# Fitting an antibody Fv to a lipoyl-binding domain

A valine just ahead of a glycine and a pair of acidic residues is the landmark of this site on the lipoyl-binding domain-containing protein from Actinomycetes. The binder is an antibody Fv. Every structure and binding effect here is inferred by computation, and none has been observed.

Target: MKKTQTLEALAGGDAAQAVVTAWFKNEGDTVAAGEVLLEVEAEKSASEIESAHDGILSRIVAVVGDEVEIGDAIAEFEVSE

Starting Fv: VH: EVQLVESGAEVKKPGASVKVSCKASGYTFTEYNIHWVRQAPGQRLEWMGWIHTLVSLTKYSQKFQDRVTITRDTSASTAYMELSSLRSEDTAIYYCARTLKERREDGIGKTSNALAYWGQGTLVTVSS VL: QSALTQPASVSGSPGQSITISCTGTSSDVGYGDSVSWFQQHPGKAPKLMLYDVSKRPSGVSSRFSGSKSGNTASLTISGLQAEDEADYYCSSSDSENKHVFGGGTKLTVL

The predicted pose of the binder on its target:
Amino acid sequence: MKKTQTLEALAGGDAAQAVVTAWFKNEGDTVAAGEVLLEVEAEKSASEIESAHDGILSRIVAVVGDEVEIGDAIAEFEVSE
Amino acid sequence: EVQLVESGAEVKKPGASVKVSCKASGYTFTEYNIHWVRQAPGQRLEWMGWIHTLVSLTKYSQKFQDRVTITRDTSASTAYMELSSLRSEDTAIYYCARTLKERREDGIGKTSNALAYWGQGTLVTVSS
Amino acid sequence: QSALTQPASVSGSPGQSITISCTGTSSDVGYGDSVSWFQQHPGKAPKLMLYDVSKRPSGVSSRFSGSKSGNTASLTISGLQAEDEADYYCSSSDSENKHVFGGGTKLTVL
Repeated sequence: MKKTQTLEALAGGDAAQAVVTAWFKNEGDTVAAGEVLLEVEAEKSASEIESAHDGILSRIVAVVGDEVEIGDAIAEFEVSE
Repeated sequence: EVQLVESGAEVKKPGASVKVSCKASGYTFTEYNIHWVRQAPGQRLEWMGWIHTLVSLTKYSQKFQDRVTITRDTSASTAYMELSSLRSEDTAIYYCARTLKERREDGIGKTSNALAYWGQGTLVTVSS
Repeated sequence: QSALTQPASVSGSPGQSITISCTGTSSDVGYGDSVSWFQQHPGKAPKLMLYDVSKRPSGVSSRFSGSKSGNTASLTISGLQAEDEADYYCSSSDSENKHVFGGGTKLTVL
């Protein structure tokens, strides 16, 4: 079953957008909820974004260098039913 | 109107470095990546690297990573590419390019990284 | 990084259609929908003709169309005209926005 994770919050509270600076998992990796997936950086803060799902990281939607806003999709997962 | 204006042609000796500038106008400089692409005479286009102009994040081609440095000056709306330890094989036209401007209106997959706006090119000649 | 594979040359007559292929891997052409096509006339900077596989920038003729299947993208030019004679490059990008270009195709209009 396919699930999408969106960017829900940024450190510092008020930042509207950020840049993806690193991914720590590859497409095809098995991940657990709570594992760090990626880092994003707003002008003065960085945030590590954790997986919302247990499953397979099936697609990196927001790649390194992309700008993202709260509400944007960042990853897709294949999750067991 | 988006414009990228590059610095003038350069002649260099082997072992020297060159720094090409790319002055941007017509848009907010810090909102877009700048890429550098070169083309030797009669050869294909060759991607060298990009810089995110706001956070100064860079990524380089594996081929060039030991010799290329891409920087920017946000107060001047200008990106720079410096290539060191020049060889005759580095004789080429060096282009800067900006990604396509496209708003995300319907979410995932709509952001384009296509190289839509190009500088006029800077010829760098490396000869003894 | 190896260049994407394009034919070295293609030719056609005015009014005909031609297709240029661009073959890569699952990490570039097969990764997402980030394929672009560029036209380059001698002495000029490349011009973006198609992006995201099949989208046309403003001002590009509908005679230019694109598609992709698996690791191979295609540019089709219909209604071939003399001014279409140029070099054509495909490009694709990876999960770090690193680009790779094809080797280029010289289109001759006979």

Numbering runs sequentially along each chain rather than following an antibody scheme. Binder residues carry VH or VL, and unprefixed residues belong to the target. The landmark valine is V64, which starts out against VH W50 and CDR-L3. Each round modifies the parent, meaning the best design so far, and is judged against it.

## CDR-L3 and the heavy-chain rim

Round 1 is VL S95R. The CDR-L3 serine makes a backbone-to-backbone hydrogen bond with V64. Modeling suggests that the Fv gains affinity upon this replacement. The arginine keeps that bond, packs against V63 and forms a salt bridge with E27, so the benefit probably comes from its longer reach. It is carried forward.

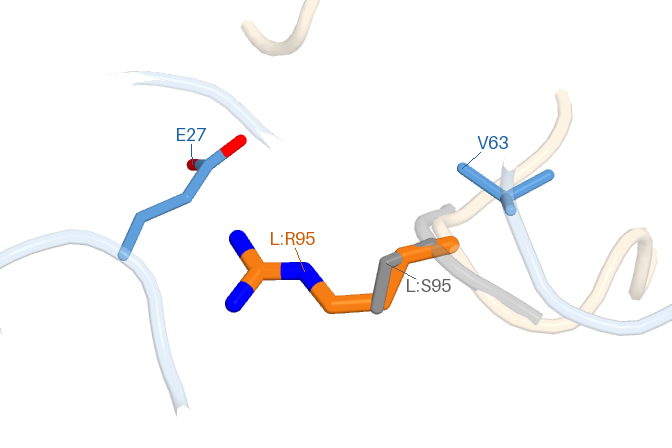
VL S95R beside E27 and V63, with the old side chain in gray, the new one in orange and target residues in blue. Dashes in these pictures mark polar contacts in a single prediction; the discussion ignores those that don't recur across predictions.

Round 2 combines VH L54H/K110Y. The leucine, in CDR-H2, rests against E43, and the lysine, in CDR-H3, against V61. After the change, the Fv is predicted to hold the target more loosely than the parent does. The histidine finds no lasting contact, and the tyrosine only brushes D66, E67 and E69. Hydrogen bonds from VH N33 to G65 and VL N97 to D66 also disappear. Giving up a positive charge near these acids may hurt, but either replacement could be responsible.

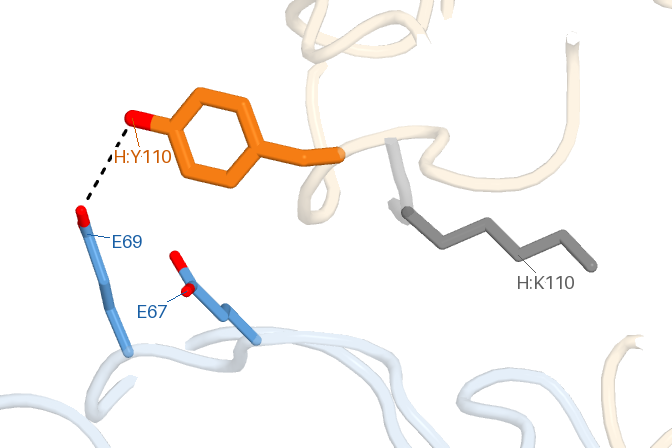
VH K110Y near E67 and E69, with the parent overlaid on the new pose.

Round 3 tries VH G107L, at a CDR-H3 glycine that grazes D72 and A73. In this variant, predicted recognition is poorer than in the parent. The leucine packs against R59, while VL R95 loses its contact with V63. The added bulk may nudge the Fv out of position.

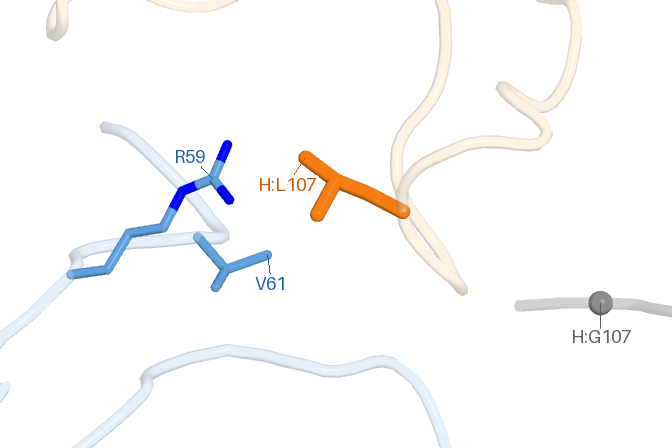
VH G107L near R59 and V61, with the parent overlaid on the new pose.

Round 4 pairs VH V55S with VL R95N. The CDR-H2 valine lies against V19 and E41, and the arginine has its contacts with E27, V63 and V64. The pair leaves the Fv about as good a binder in the prediction, and the parent stays. The serine keeps only E41, and the asparagine keeps V63 and V64 but loses the salt bridge. VH W50 slips off V64, while new hydrogen bonds from VH N33 to E67 and VH H52 to Q17 may compensate. The E27 bridge therefore looks dispensable in this combination.

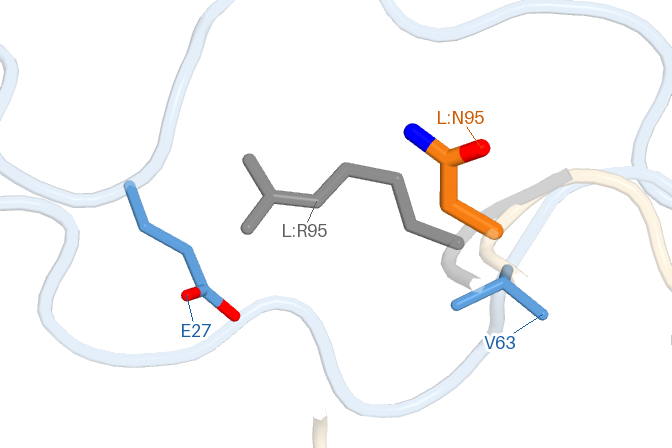
VL R95N beside E27 and V63.

## The heavy chain around G65 and D66

Round 5 makes VH N33T/W50L. The CDR-H1 asparagine hydrogen-bonds to the backbone of G65, and the CDR-H2 tryptophan covers V64 and G65. Modeling suggests a large loss of affinity. No reliable bound arrangement emerges, so there are no new contacts to read. Changing both residues facing G65 may remove too much support, though their shares cannot be separated.

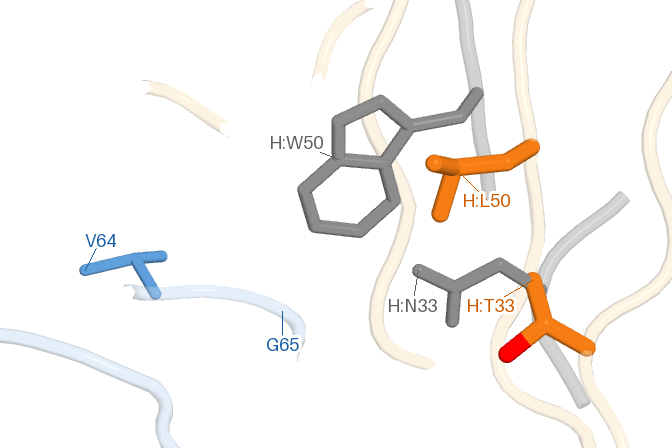
VH N33T/W50L near V64 and G65.

Round 6 is VH L57Q/K101Y. The CDR-H2 leucine sits against T21, and the CDR-H3 lysine forms a salt bridge with E67. After these replacements, the Fv is expected to hold on far more loosely than the parent. Its placement is again uncertain, which leaves open whether the polar glutamine, the bulky tyrosine or both are at fault.

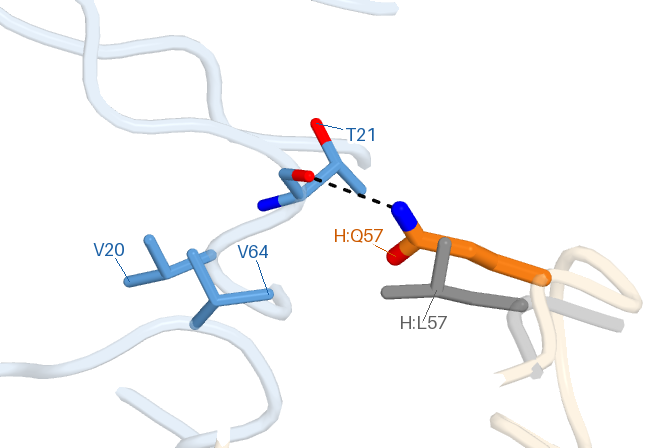
VH L57Q near V20, T21 and V64.

Round 7 brings in VH N33P/K110R, replacing the asparagine bonded to G65 and the lysine lying on V61. Computed recognition is improved over the parent. The arginine keeps V61 and adds packing and a salt bridge with D66, while the proline just skims E67. VH L54 picks up V19, and VH K101 loses its bridge to E67. The new charge pair is a plausible source of the gain, but proline may also help by stiffening CDR-H1. Both are kept.

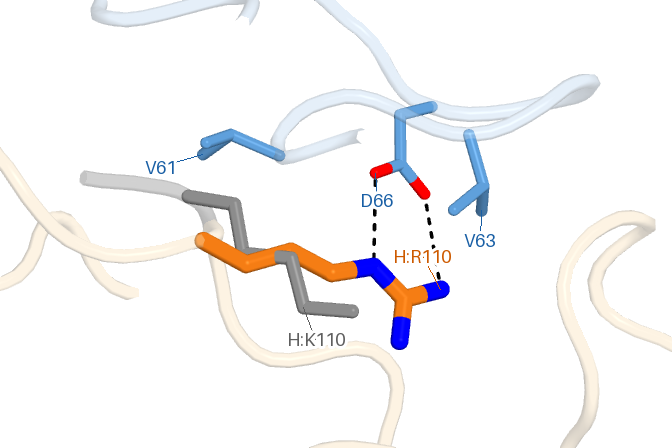
VH K110R beside V61, V63 and D66.

Round 8 joins VH P33A with VL N97D. The proline hardly reaches E67, whereas the CDR-L3 asparagine hydrogen-bonds to D66 and the backbone of V64. The pair leaves the Fv a much weaker predicted binder, with no dependable docked structure. An aspartate facing D66 should be repelled, although the alanine may contribute too.

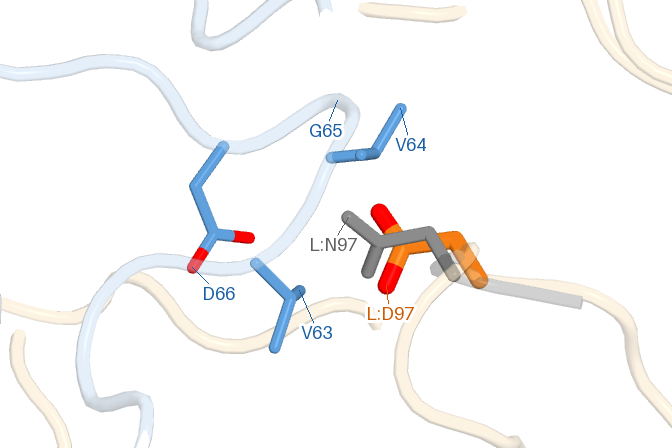
VL N97D near V63, V64, G65 and D66.

Round 9 tests VH E31R/W50F. The CDR-H1 glutamate is in marginal contact with Q17 and E67, and the tryptophan still covers V64 and G65. Modeling suggests that affinity rises. The arginine packs on Q17, and the phenylalanine only grazes G65. Elsewhere, VH L54 gains A18, VH K101 bridges to E69 and VL N97 settles against G65, while VH L57 eases away from T21. Reversing a negative charge beside an acidic patch makes chemical sense, but neither replacement is isolated. Both enter the parent.

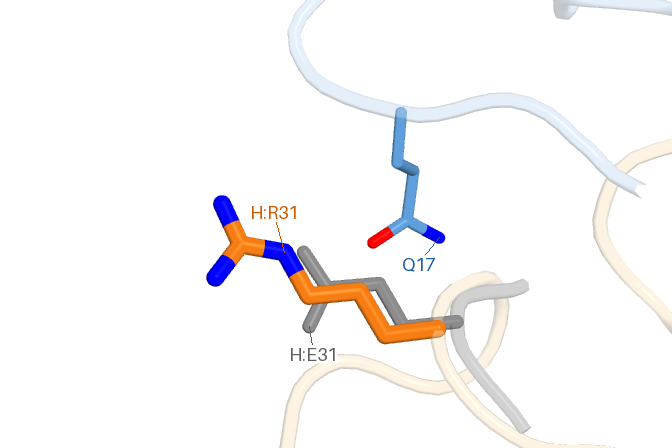
VH E31R beside Q17.

Round 10 changes only VH P33V. The proline now has no persistent contact with the target. After the replacement, the modeled grip is far looser than the parent's. The valine scarcely reaches G65, and the contacts just gained with A18, E69 and G65 vanish. Proline may matter here by shaping the loop and positioning its neighbors.

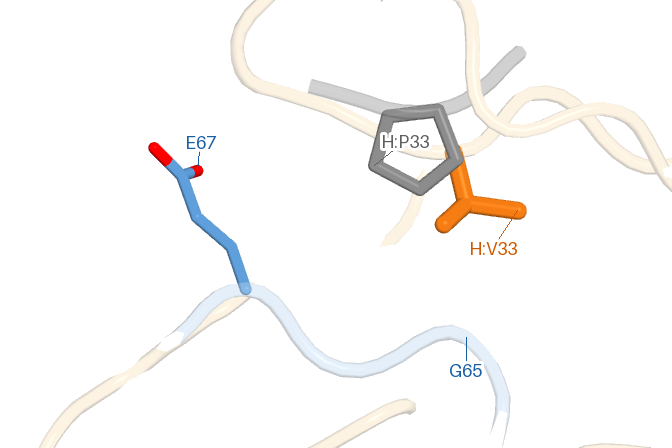
VH P33V near G65 and E67.

## Both chains along the V61 to E67 stretch

Round 11 combines VH L57F with VL N97Y. The leucine lightly touches V19, V20, T21, V64 and G65, and the asparagine has its hydrogen bonds to V64 and D66 and packs on G65. In this variant, predicted recognition is far poorer. The phenylalanine packs on V19, T21, V64 and G65, and the tyrosine on V63 and G65, but both of the asparagine's bonds are gone. VL E96 also leaves V64, and VH K101 loses E69. Extra aromatic packing apparently cannot repay those losses. The parent stays.

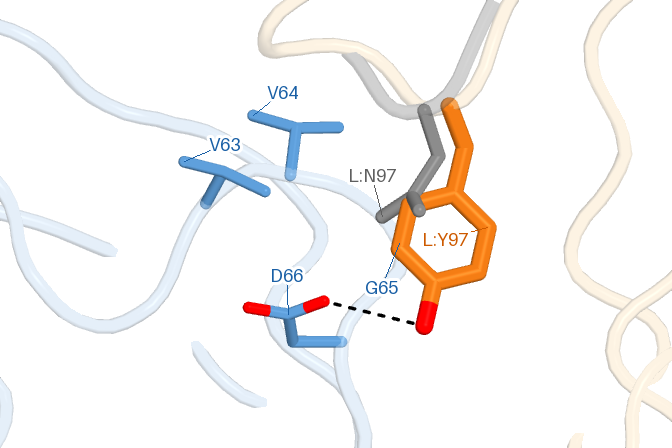
VL N97Y near V63, V64, G65 and D66.

Round 12 is VH R110Y. In this parent, the arginine lies against V63 and D66 and forms a salt bridge with the latter. The replacement leaves the Fv a weaker binder by prediction. Tyrosine makes no stable contact, and the VH K101 bridge to E69 and VL N97 packing on G65 are lost. Together with round 2, this suggests the position suits a long, positive side chain.

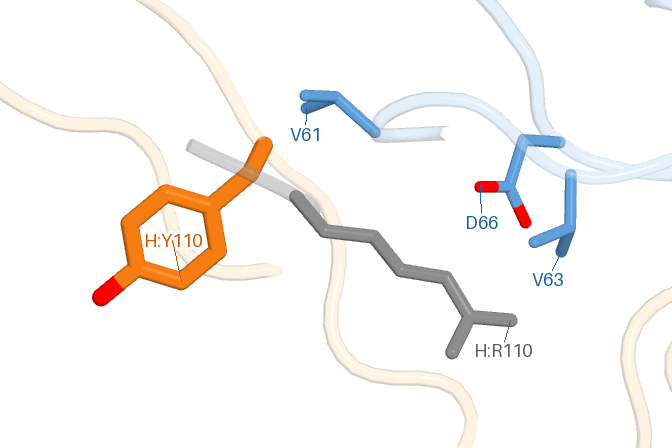
VH R110Y near V61, V63 and D66.

Round 13 tries VL Y31M. This CDR-L1 tyrosine, initially bonded to E27 and the backbone of I60, now packs against V63. Modeling suggests that affinity falls sharply. Methionine fails to stay in contact, and VL N97 loses both its bond to V64 and its packing on G65. The rigid ring probably braces the light chain in a way that a flexible side chain cannot.

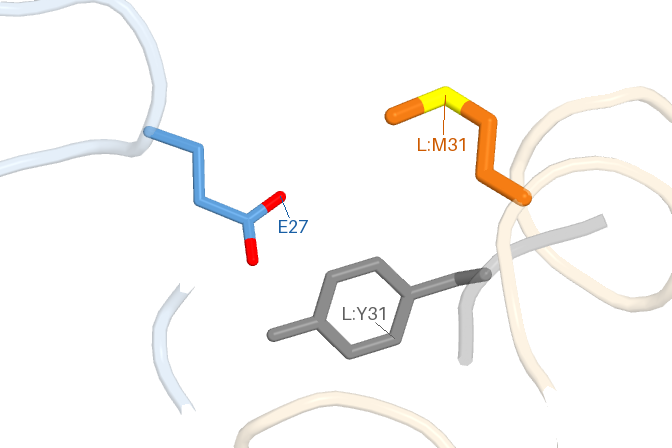
VL Y31M near E27, with the parent overlaid on the new pose.

Round 14 makes VH P33L, again at the proline with no steady target partner. After this replacement, the Fv is predicted to hold on far more loosely. Leucine does pack on G65, VH L57 gains V64 and VH N113 bonds to D66. However, VH R31 leaves Q17, and VH L54 leaves A18 and V19. As with valine, losing the proline seems to unsettle contacts elsewhere.

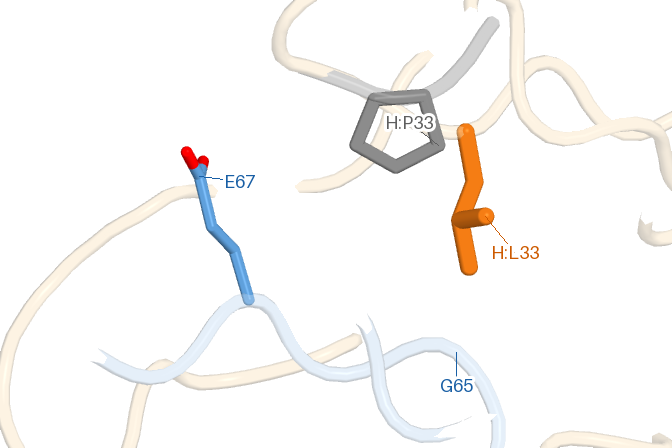
VH P33L near G65 and E67.

Round 15 is VL E96T, at a CDR-L3 glutamate that packs against V64. Computed recognition is much poorer than in the parent. Threonine makes only glancing contact with V64, and VH R31 loses Q17. The shorter, branched side chain may fit the valine less well, though the contacts do not fully explain so large a drop.

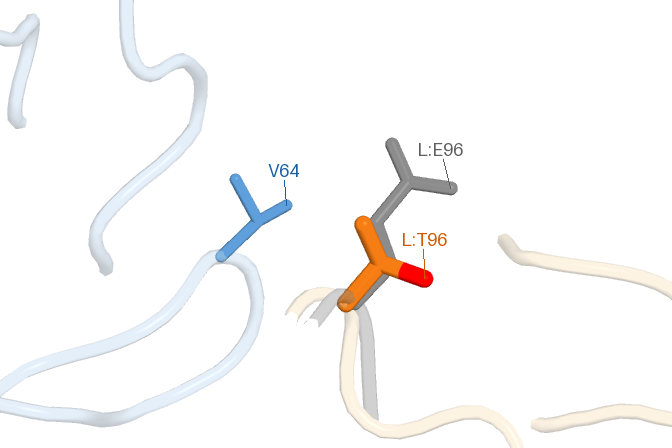
VL E96T beside V64.

Round 16 tests VL N97D alone, replacing the asparagine that engages V64, G65 and D66. This leaves the Fv a far weaker predicted binder. Aspartate retains only a faint touch on V64, and contacts from VH R31 to Q17, VH K101 to E69 and VH R110 packing on D66 fall away. The two side chains are almost the same shape, so the likely causes are the missing hydrogen-bond donor and repulsion from D66. This replacement could account for round 8 by itself.

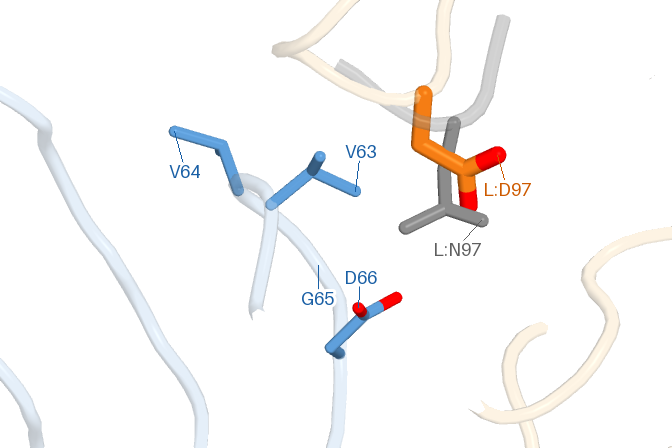
VL N97D near V63, V64, G65 and D66.

## CDR-H3 beside Q17 and E69

Round 17 is VH K101G. The lysine hydrogen-bonds to Q17 and forms a salt bridge with E69. Modeling suggests that the Fv gains affinity, and the replacement is kept. Glycine merely brushes E67, so its own contacts do not explain the gain. In this model, VH R31 makes a backbone hydrogen bond with Q17 and bridges to E69, while VH R103 pairs with D72. Removing the lysine may give VH R31 room or let CDR-H3 relax.

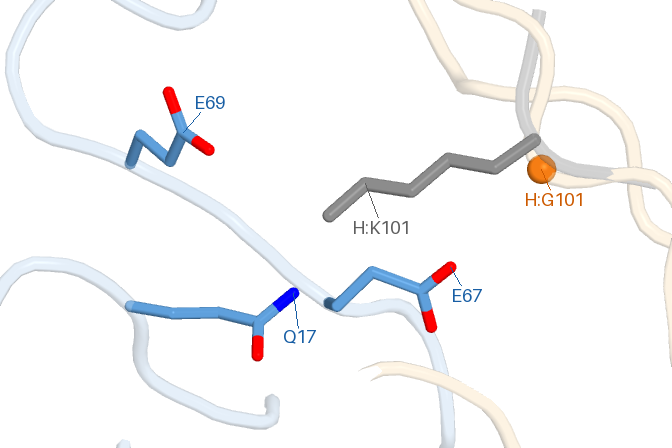
VH K101G near Q17, E67 and E69.

## The interface as a whole

The best design overall carries VH E31R/N33P/W50F/K101G/K110R and VL S95R. It is predicted to bind far better than the starting Fv, with a confidently modeled interface.

Final Fv: VH: EVQLVESGAEVKKPGASVKVSCKASGYTFTRYPIHWVRQAPGQRLEWMGFIHTLVSLTKYSQKFQDRVTITRDTSASTAYMELSSLRSEDTAIYYCARTLGERREDGIGRTSNALAYWGQGTLVTVSS VL: QSALTQPASVSGSPGQSITISCTGTSSDVGYGDSVSWFQQHPGKAPKLMLYDVSKRPSGVSSRFSGSKSGNTASLTISGLQAEDEADYYCSSSDRENKHVFGGGTKLTVL

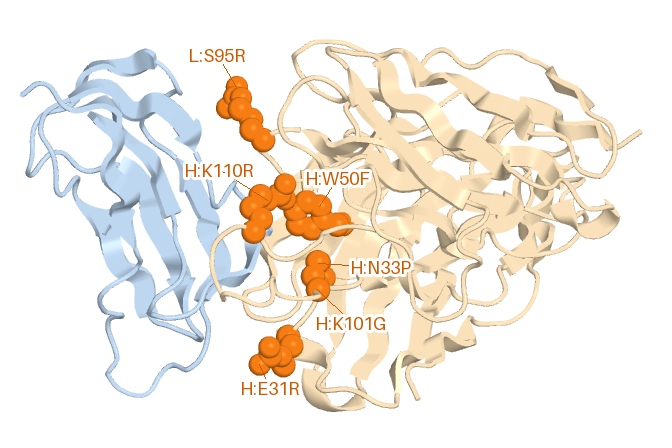
The final complex, with the target in pale blue, the Fv in pale orange and side chains that differ from the start as orange spheres.

The predictions favor a light chain fitted closely to the stretch from V63 to D66. That means an aromatic VL Y31 against V63, the backbone of VL R95 bonded to V64, the long side chain of VL E96 against V64, and a neutral amide at VL N97 bonding to V64 and D66.

On the heavy chain, they favor arginines facing the acids: VH R31 at E69, VH R103 at D72 and VH R110 at D66. Nonpolar VH L54 and VH V55 cover V19, with VH H52 packing there too and bonding to E67. Proline at VH 33 and glycine at VH 101 are preferred despite little direct contact, so a positive charge does not pay at every position.

The predictions argue against an acid at VL 97, tyrosine at VH 110, valine or leucine at VH 33, leucine at VH 107, methionine at VL 31 and threonine at VL 96. They also discourage added packing that costs the hydrogen bonds to V64 and D66.